The target is the FAD assembly factor SdhE from Alphaproteobacteria: MNDEITNLKKIIRYRSLYSGTKETDIIYKRIIIDKLDNLNKEELLLLSSLFNEISDNVIFNFLTKKSKPSIKYQDLINKLINET

The starting binder is a nanobody of 125 residues: EVQLLESGGGLVQPGGSLRLSCAASGRTSSIYSVGWFRQAPGKGREFVATIYVPIGVPYYGDSVKGRFTISRDNSKNTAYLQMNSLRAEDTAVYYCAASSRFIFLPREPSDYDYWGQGTQVTVSS

Folding the sequences together gives this model.
């Protein structure tokens, strides 16, 4: 089917499991991994940029509402958090 | 350290095919991705393709998508670039590169830690 989208999801899933702490793994599974199929290509690419630019502990704070992401990532983060 | 050795370059007619190989040796267990770049005379290095070693997932540059296929040998530390439907504009020195860091979409030369010496591909009548 669409191999590019499928491949992006595989890479993101692998990276999300490669976080290094139990707390991050739980949050990444619930908020990111379980919702990958709800994201379009543009959103998957933006999520890839997030992982490249922002450390796991800072991303964790965004996903748990302990800090606010920059405008670039706000819509993506809000979508991930609100689709629980 | 990781050493990379390219092979398979040569002269081919437009529309033809070539298969490049990149053999990795040394501390290859630390490699997260293996990719190919190319450099035409007077130009910078252009991203061609990469493969994520732990999961076998490829990613391609827009100019080669649909014509080139990157793969990896299951038995050993060798990546391949199958180049089909070759055009004159594919003429370049092709470099194999490897990264020991996990990087999403490693499309920049700075994303790669180890480099081969390059192999010439010439597409000409």
């Amino acid at each position: 089917m669409n191999d590019e989208i499928t491949n992006l999801k595989k890479i993101i899933r692998y990276r999300s499991l490669y976080s290094g702490t139990k707390e991050t793994d739980i949050i990444y599974k619930r908020i990111i991994i379980d919702k990958l199929d709800n994201l379009n290509k543009e959103e998957l690419l933006l999520l890839s940029s997030l992982f490249n630019e922002i450390s796991d502990n800072v991303i964790f704070n965004f996903l748990t509402k302990k800090s606010k992401p920059s405008i670039k990532y706000q819509d993506l983060i809000n979508k991930l958090i609100n689709e629980t | 350290e990781v050493q990379l050795l390219e092979s398979g370059g040569g002269l081919v007619q437009p529309g033809g095919s070539l298969r490049l190989s990149c053999a990795a040796s040394g501390r290859t267990s630390s490699i997260y991705s293996v990719g190919w770049f190319r450099q035409a005379p007077g130009k910078g290095r252009e991203f061609v393709a990469t493969i994520y070693v732990p999961i076998g997932v490829p990613y391609y540059g827009d100019s080669v998508k649909g014509r080139f296929t990157i793969s990896r040998d299951n038995s050993k530390n060798t990546a391949y670039l199958q180049m089909n439907s070759l055009r004159a504009e594919d003429t370049a020195v092709y470099y194999c590169a490897a990264s020991s860091r996990f990087i999403f979409l490693p499309r920049e030369p700075s994303d790669y830690d180890y480099w081969g010496q390059g192999t010439q591909v010439t597409v000409s009548s």

The site is mostly helical, taking in target residues E4, N7, L8, K10, I11, I12, Y14, R15, K41, L45, S48, F51 and N52, along with Y18 in a loop. Both chains are numbered sequentially, with no antibody numbering scheme. Every structure and binding effect here is a model's informed guess, and none has been measured.

The starting design is the first running best. The model cannot place it reliably on the target, so its residues have no known contacts.

## Trial 1: I103F

Problem: What happens when the binder's I103, in CDR3, becomes an aromatic phenylalanine?

Solution: The substitution is predicted to be neutral, and the starting design stays. F103 only grazes target N52, so the ring seems to add little useful surface.

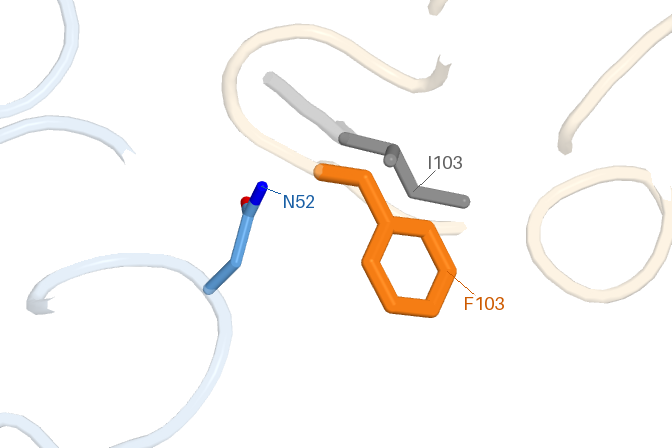
I103F near target N52, with the old side chain in gray, the new one in orange and target residues in blue. Dashes in these pictures mark polar contacts in a single prediction; the text follows the consensus of the predictions, so the two can differ.

## Trial 2: V57D

Problem: How does a negative charge fare in place of the binder's V57, in CDR2?

Solution: The variant is a poorer predicted binder and is dropped. Its placement remains uncertain, but aspartate may be costly to shield from water where valine is not.

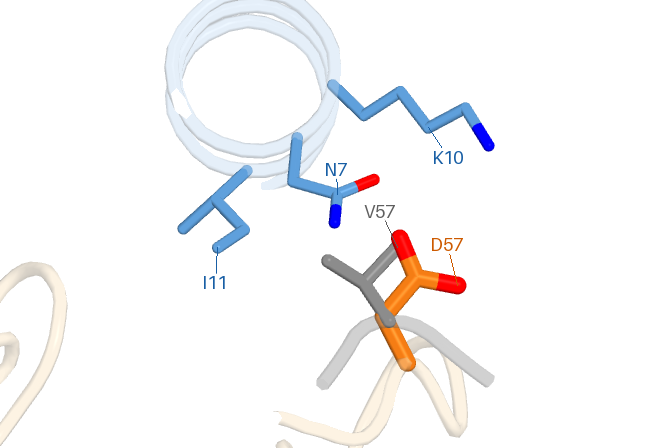
V57D with target N7, K10 and I11.

## Trial 3: Y52P

Problem: What follows from exchanging the binder's Y52, in CDR2, for proline?

Solution: The calculation disfavors it. No reliable pose emerges, though proline both removes the aromatic ring and restricts the backbone, and either could matter.

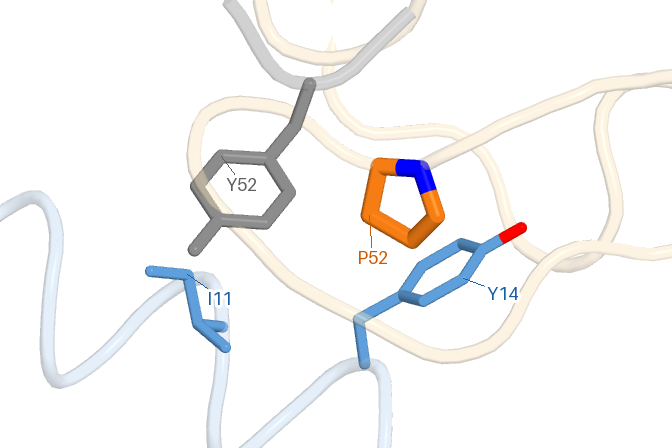
Y52P with target I11 and Y14.

## Trial 4: I55E

Problem: What does glutamate do in place of the hydrophobic I55 in the binder's CDR2?

Solution: It is predicted to weaken binding. With the complex still unsettled, the loss of nonpolar surface is only a possible explanation.

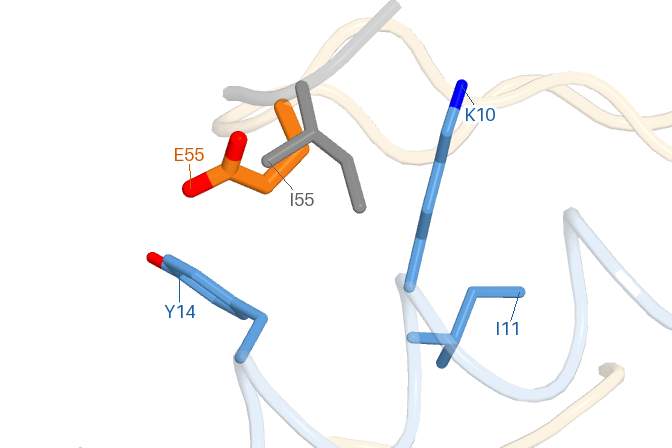
I55E with target K10, I11 and Y14.

## Trial 5: F104Y

Problem: How does the binder respond to a hydroxyl added to F104, in CDR3?

Solution: The tyrosine variant is predicted to bind more weakly. It has no dependable pose, so no contact accounts for the decline.

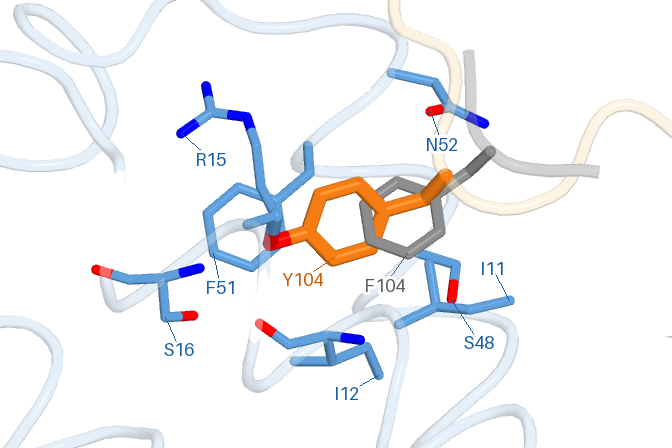
F104Y with target residues including R15, S48, F51 and N52.

## Trial 6: Y32F

Problem: What is the effect of removing the hydroxyl from the binder's Y32, in CDR1?

Solution: Predicted binding is essentially unchanged, and the running best stands. The binder is still not clearly placed, and nothing suggests that this hydroxyl matters.

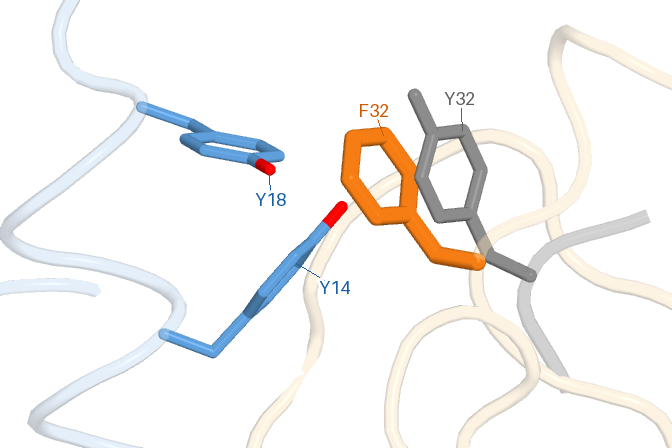
Y32F with target Y14 and Y18.

## Trial 7: F104H

Problem: How does histidine, a smaller and more polar ring, compare with the binder's F104?

Solution: It is predicted to be deleterious, and the pose stays uncertain. As with tyrosine, making the ring more polar does not appear to help.

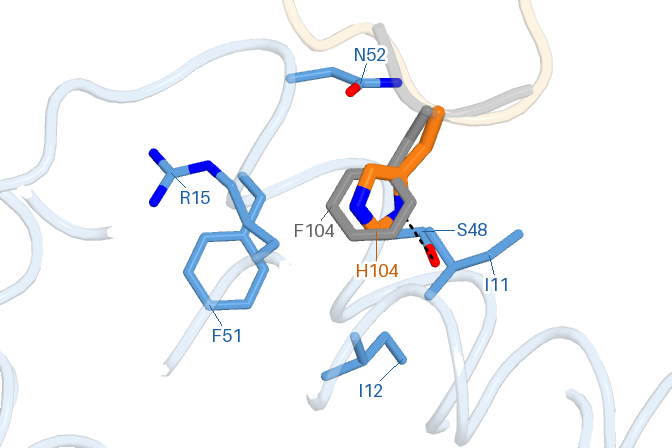
F104H with target residues including R15, S48, F51 and N52.

## Trial 8: V57Q

Problem: What if the binder's V57 becomes glutamine, polar but uncharged?

Solution: This too is disfavored by the calculation, again without a settled complex. Since aspartate and glutamine both lose ground, polarity may be the trouble more than charge alone.

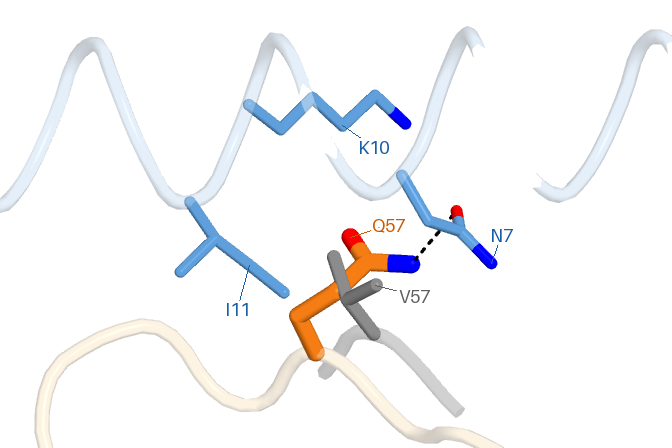
V57Q with target N7, K10 and I11.

## Trial 9: F102V

Problem: What comes of shortening the binder's F102, in CDR3, to valine?

Solution: Binding is predicted to weaken. There are no trustworthy contacts to consult, but valine may be too short, or its branch next to the backbone may suit the loop poorly.

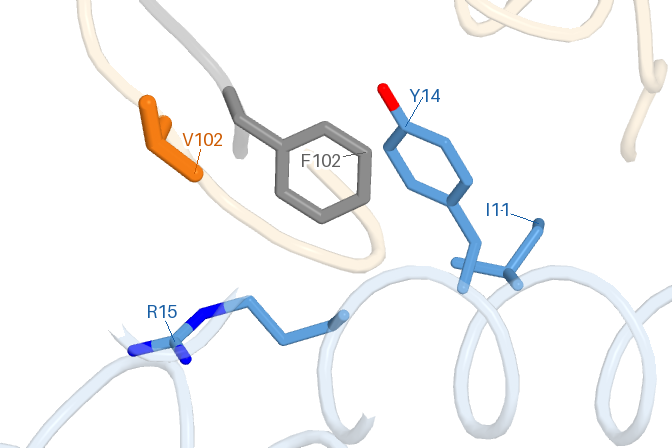
F102V with target I11, Y14 and R15.

## Trial 10: L105I

Problem: Does it matter whether the binder's L105, in CDR3, is leucine or its isomer isoleucine?

Solution: The calculation finds little difference, so the starting design remains the running best. I105 rests against target L8, a nonpolar pairing that leucine could plausibly supply as well.

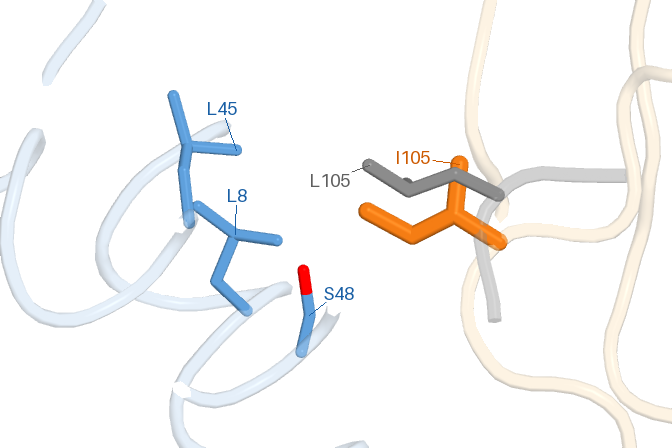
L105I with target L8, L45 and S48.

## Trial 11: Y52W

Problem: How does the larger ring system of tryptophan do in place of the binder's Y52?

Solution: The result is a poorer predicted binder with no reliable placement. Tyrosine outperforms both proline and tryptophan, which hints that its particular size and shape matter.

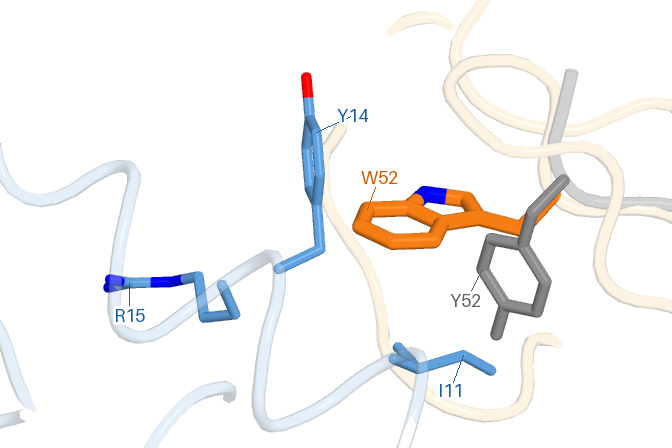
Y52W with target I11, Y14 and R15.

## Trial 12: F104S

Problem: What happens when the binder's F104, which has no established contacts, gives way to a small polar serine?

Solution: The variant is predicted to bind more tightly and becomes the running best. The model now settles on a pose, with S104 against target R15, S48 and F51. It forms a hydrogen bond to S48 and a backbone hydrogen bond to N52. Serine probably lets the loop approach closely enough for these bonds, where the rings of phenylalanine, tyrosine and histidine may be too bulky.

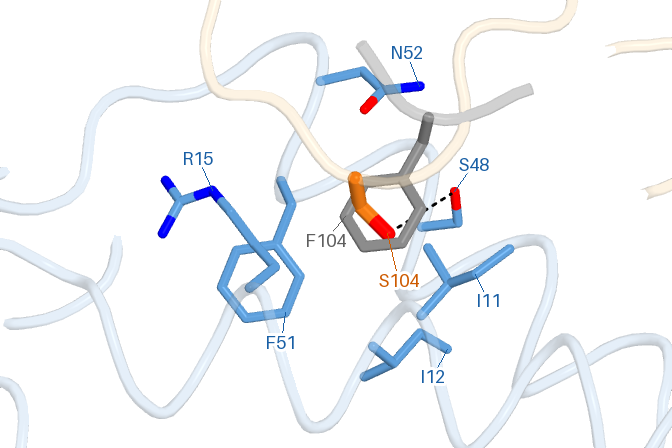
F104S with target residues including R15, S48, F51 and N52.

## Trial 13: L105A

Problem: In the running best, binder L105 leans on target I11 and makes backbone hydrogen bonds to S48 and N52. What does trimming it to alanine do?

Solution: The variant is predicted to bind far more weakly and is discarded. The model can no longer place it. Alanine keeps the same backbone groups, so a sizable hydrophobic side chain, as in leucine or isoleucine, probably anchors this stretch.

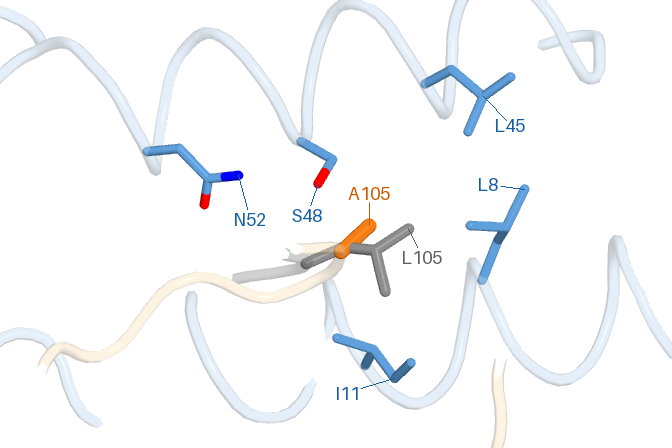
L105A, laid onto the earlier design's pose, with target L8, I11, L45, S48 and N52.

## Trial 14: F102L

Problem: Binder F102 lies against target Y14, R15 and Y18. How does leucine compare?

Solution: It is predicted to strengthen binding greatly and joins F104S in the running best. L102 keeps Y14 and Y18 but leaves R15, while binder L105 gains contact with target L8. Leucine may let CDR3 seat better than the rigid ring does, while retaining reach that valine lacks. Valine was tried before F104S, however, so that comparison is indirect.

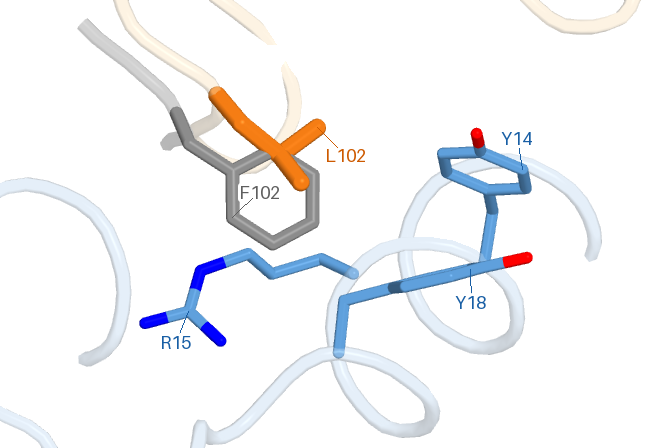
F102L with target Y14, R15 and Y18.

## Trial 15: R107Y

Problem: The binder's R107, in CDR3, touches target L45. What changes with tyrosine there?

Solution: The substitution is predicted to be neutral and is not kept. Y107 has no consistent contact with the target, suggesting that the contact with L45 contributes little.

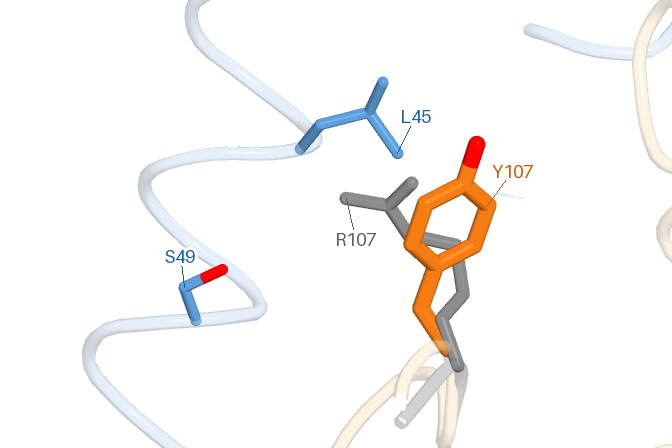
R107Y with target L45 and S49.

## Trial 16: P106A

Problem: Binder P106, in CDR3, only brushes target N52. What is the effect of replacing it with alanine?

Solution: The variant is a better predicted binder, and P106A is carried forward. A106 is just as marginal a partner for N52. Elsewhere, binder V57 gains target K10, while binder I55 loses I11 and binder S104 loses F51. These shifts do not clearly explain the gain, but a small residue without proline's constraint may let the loop relax.

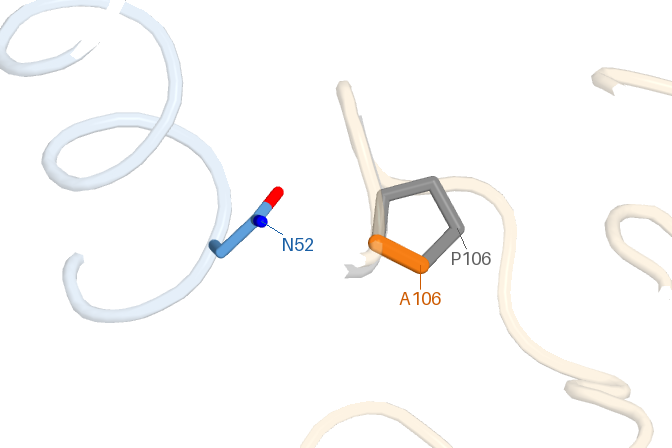
P106A with target N52.

## Trial 17: A106L

Problem: With binder A106 making only slight contact with target N52, what does a larger leucine do?

Solution: It is predicted to be strongly deleterious, so alanine stays. The binder loses its defined pose. Leucine may crowd the interface or distort CDR3, consistent with a preference here for a small side chain.

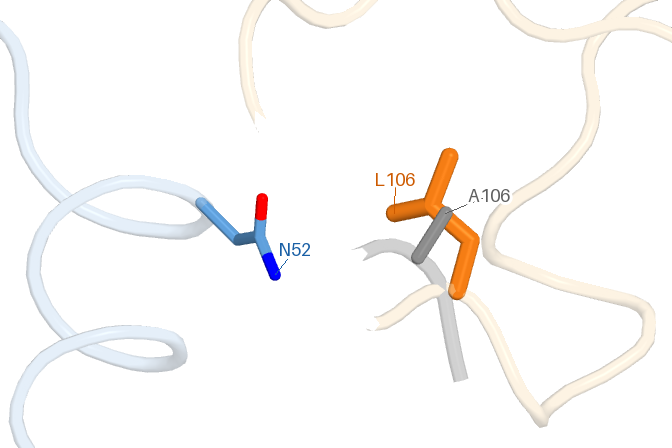
A106L with target N52.

## Trial 18: V57A

Problem: Binder V57 sits against target N7, K10 and I11. What results from cutting it back to alanine?

Solution: Predicted binding hardly changes, and the running best keeps valine. A57 retains N7 and I11 but loses K10, while binder I55 regains I11, perhaps compensating. Together with the aspartate and glutamine results, this suggests that nonpolar character counts for more than exact size.

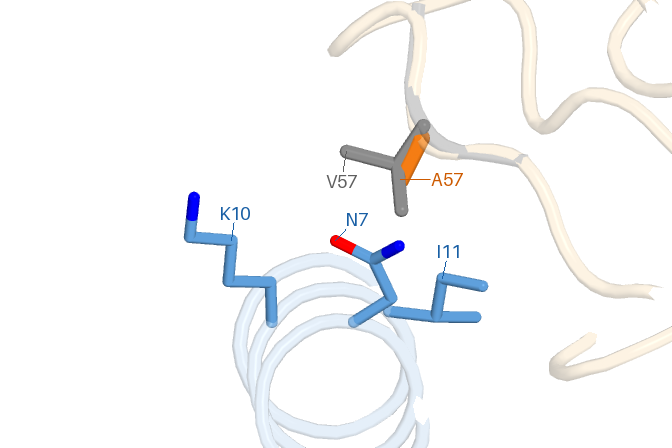
V57A with target N7, K10 and I11.

## The final design

The best design overall carries F102L, F104S and P106A: EVQLLESGGGLVQPGGSLRLSCAASGRTSSIYSVGWFRQAPGKGREFVATIYVPIGVPYYGDSVKGRFTISRDNSKNTAYLQMNSLRAEDTAVYYCAASSRLISLAREPSDYDYWGQGTQVTVSS

It is a far better predicted binder than the starting design, and its interface is modelled with confidence.

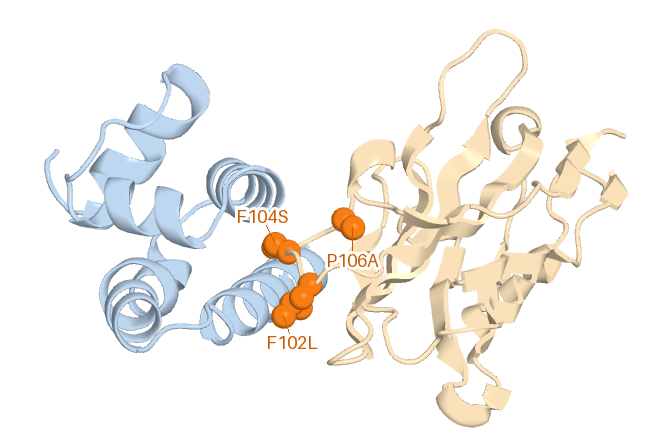
The whole final complex, with the target in pale blue, the binder in pale orange and the side chains that differ from the start as orange spheres.

## What this target wants

The predictions favor a CDR3 that combines leucines with small residues. Binder L102 meets target Y14 and Y18, and binder L105 covers target L8 and I11 while making backbone hydrogen bonds to S48 and N52. Between them, position 104 favors a small serine, which fits against target R15 and hydrogen bonds to S48 and, through the backbone, to N52. Position 106 does best with alanine. Binder I103 and R107 touch target N52 and L45 respectively, but each tolerates the aromatic replacement tried.

In CDR2, the predictions favor tyrosine at 52 and nonpolar side chains at 55 and 57. With binder P54, these cover target N7, K10, I11 and Y14. Other modelled contacts are untested by substitution. Binder P58 makes a backbone hydrogen bond to target N7, and binder Y59 touches L8 and hydrogen bonds to E4. In the framework, D62 and K65 form salt bridges with target K41 and E4 respectively, though each also lies near a like charge.

The calculations argue against aromatic rings at binder position 104, alanine at 105, leucine at 106, and valine or phenylalanine at 102. They also disfavor proline or tryptophan at 52, glutamate at 55, and aspartate or glutamine at 57, although these CDR2 lessons come from designs with uncertain poses and are more tentative.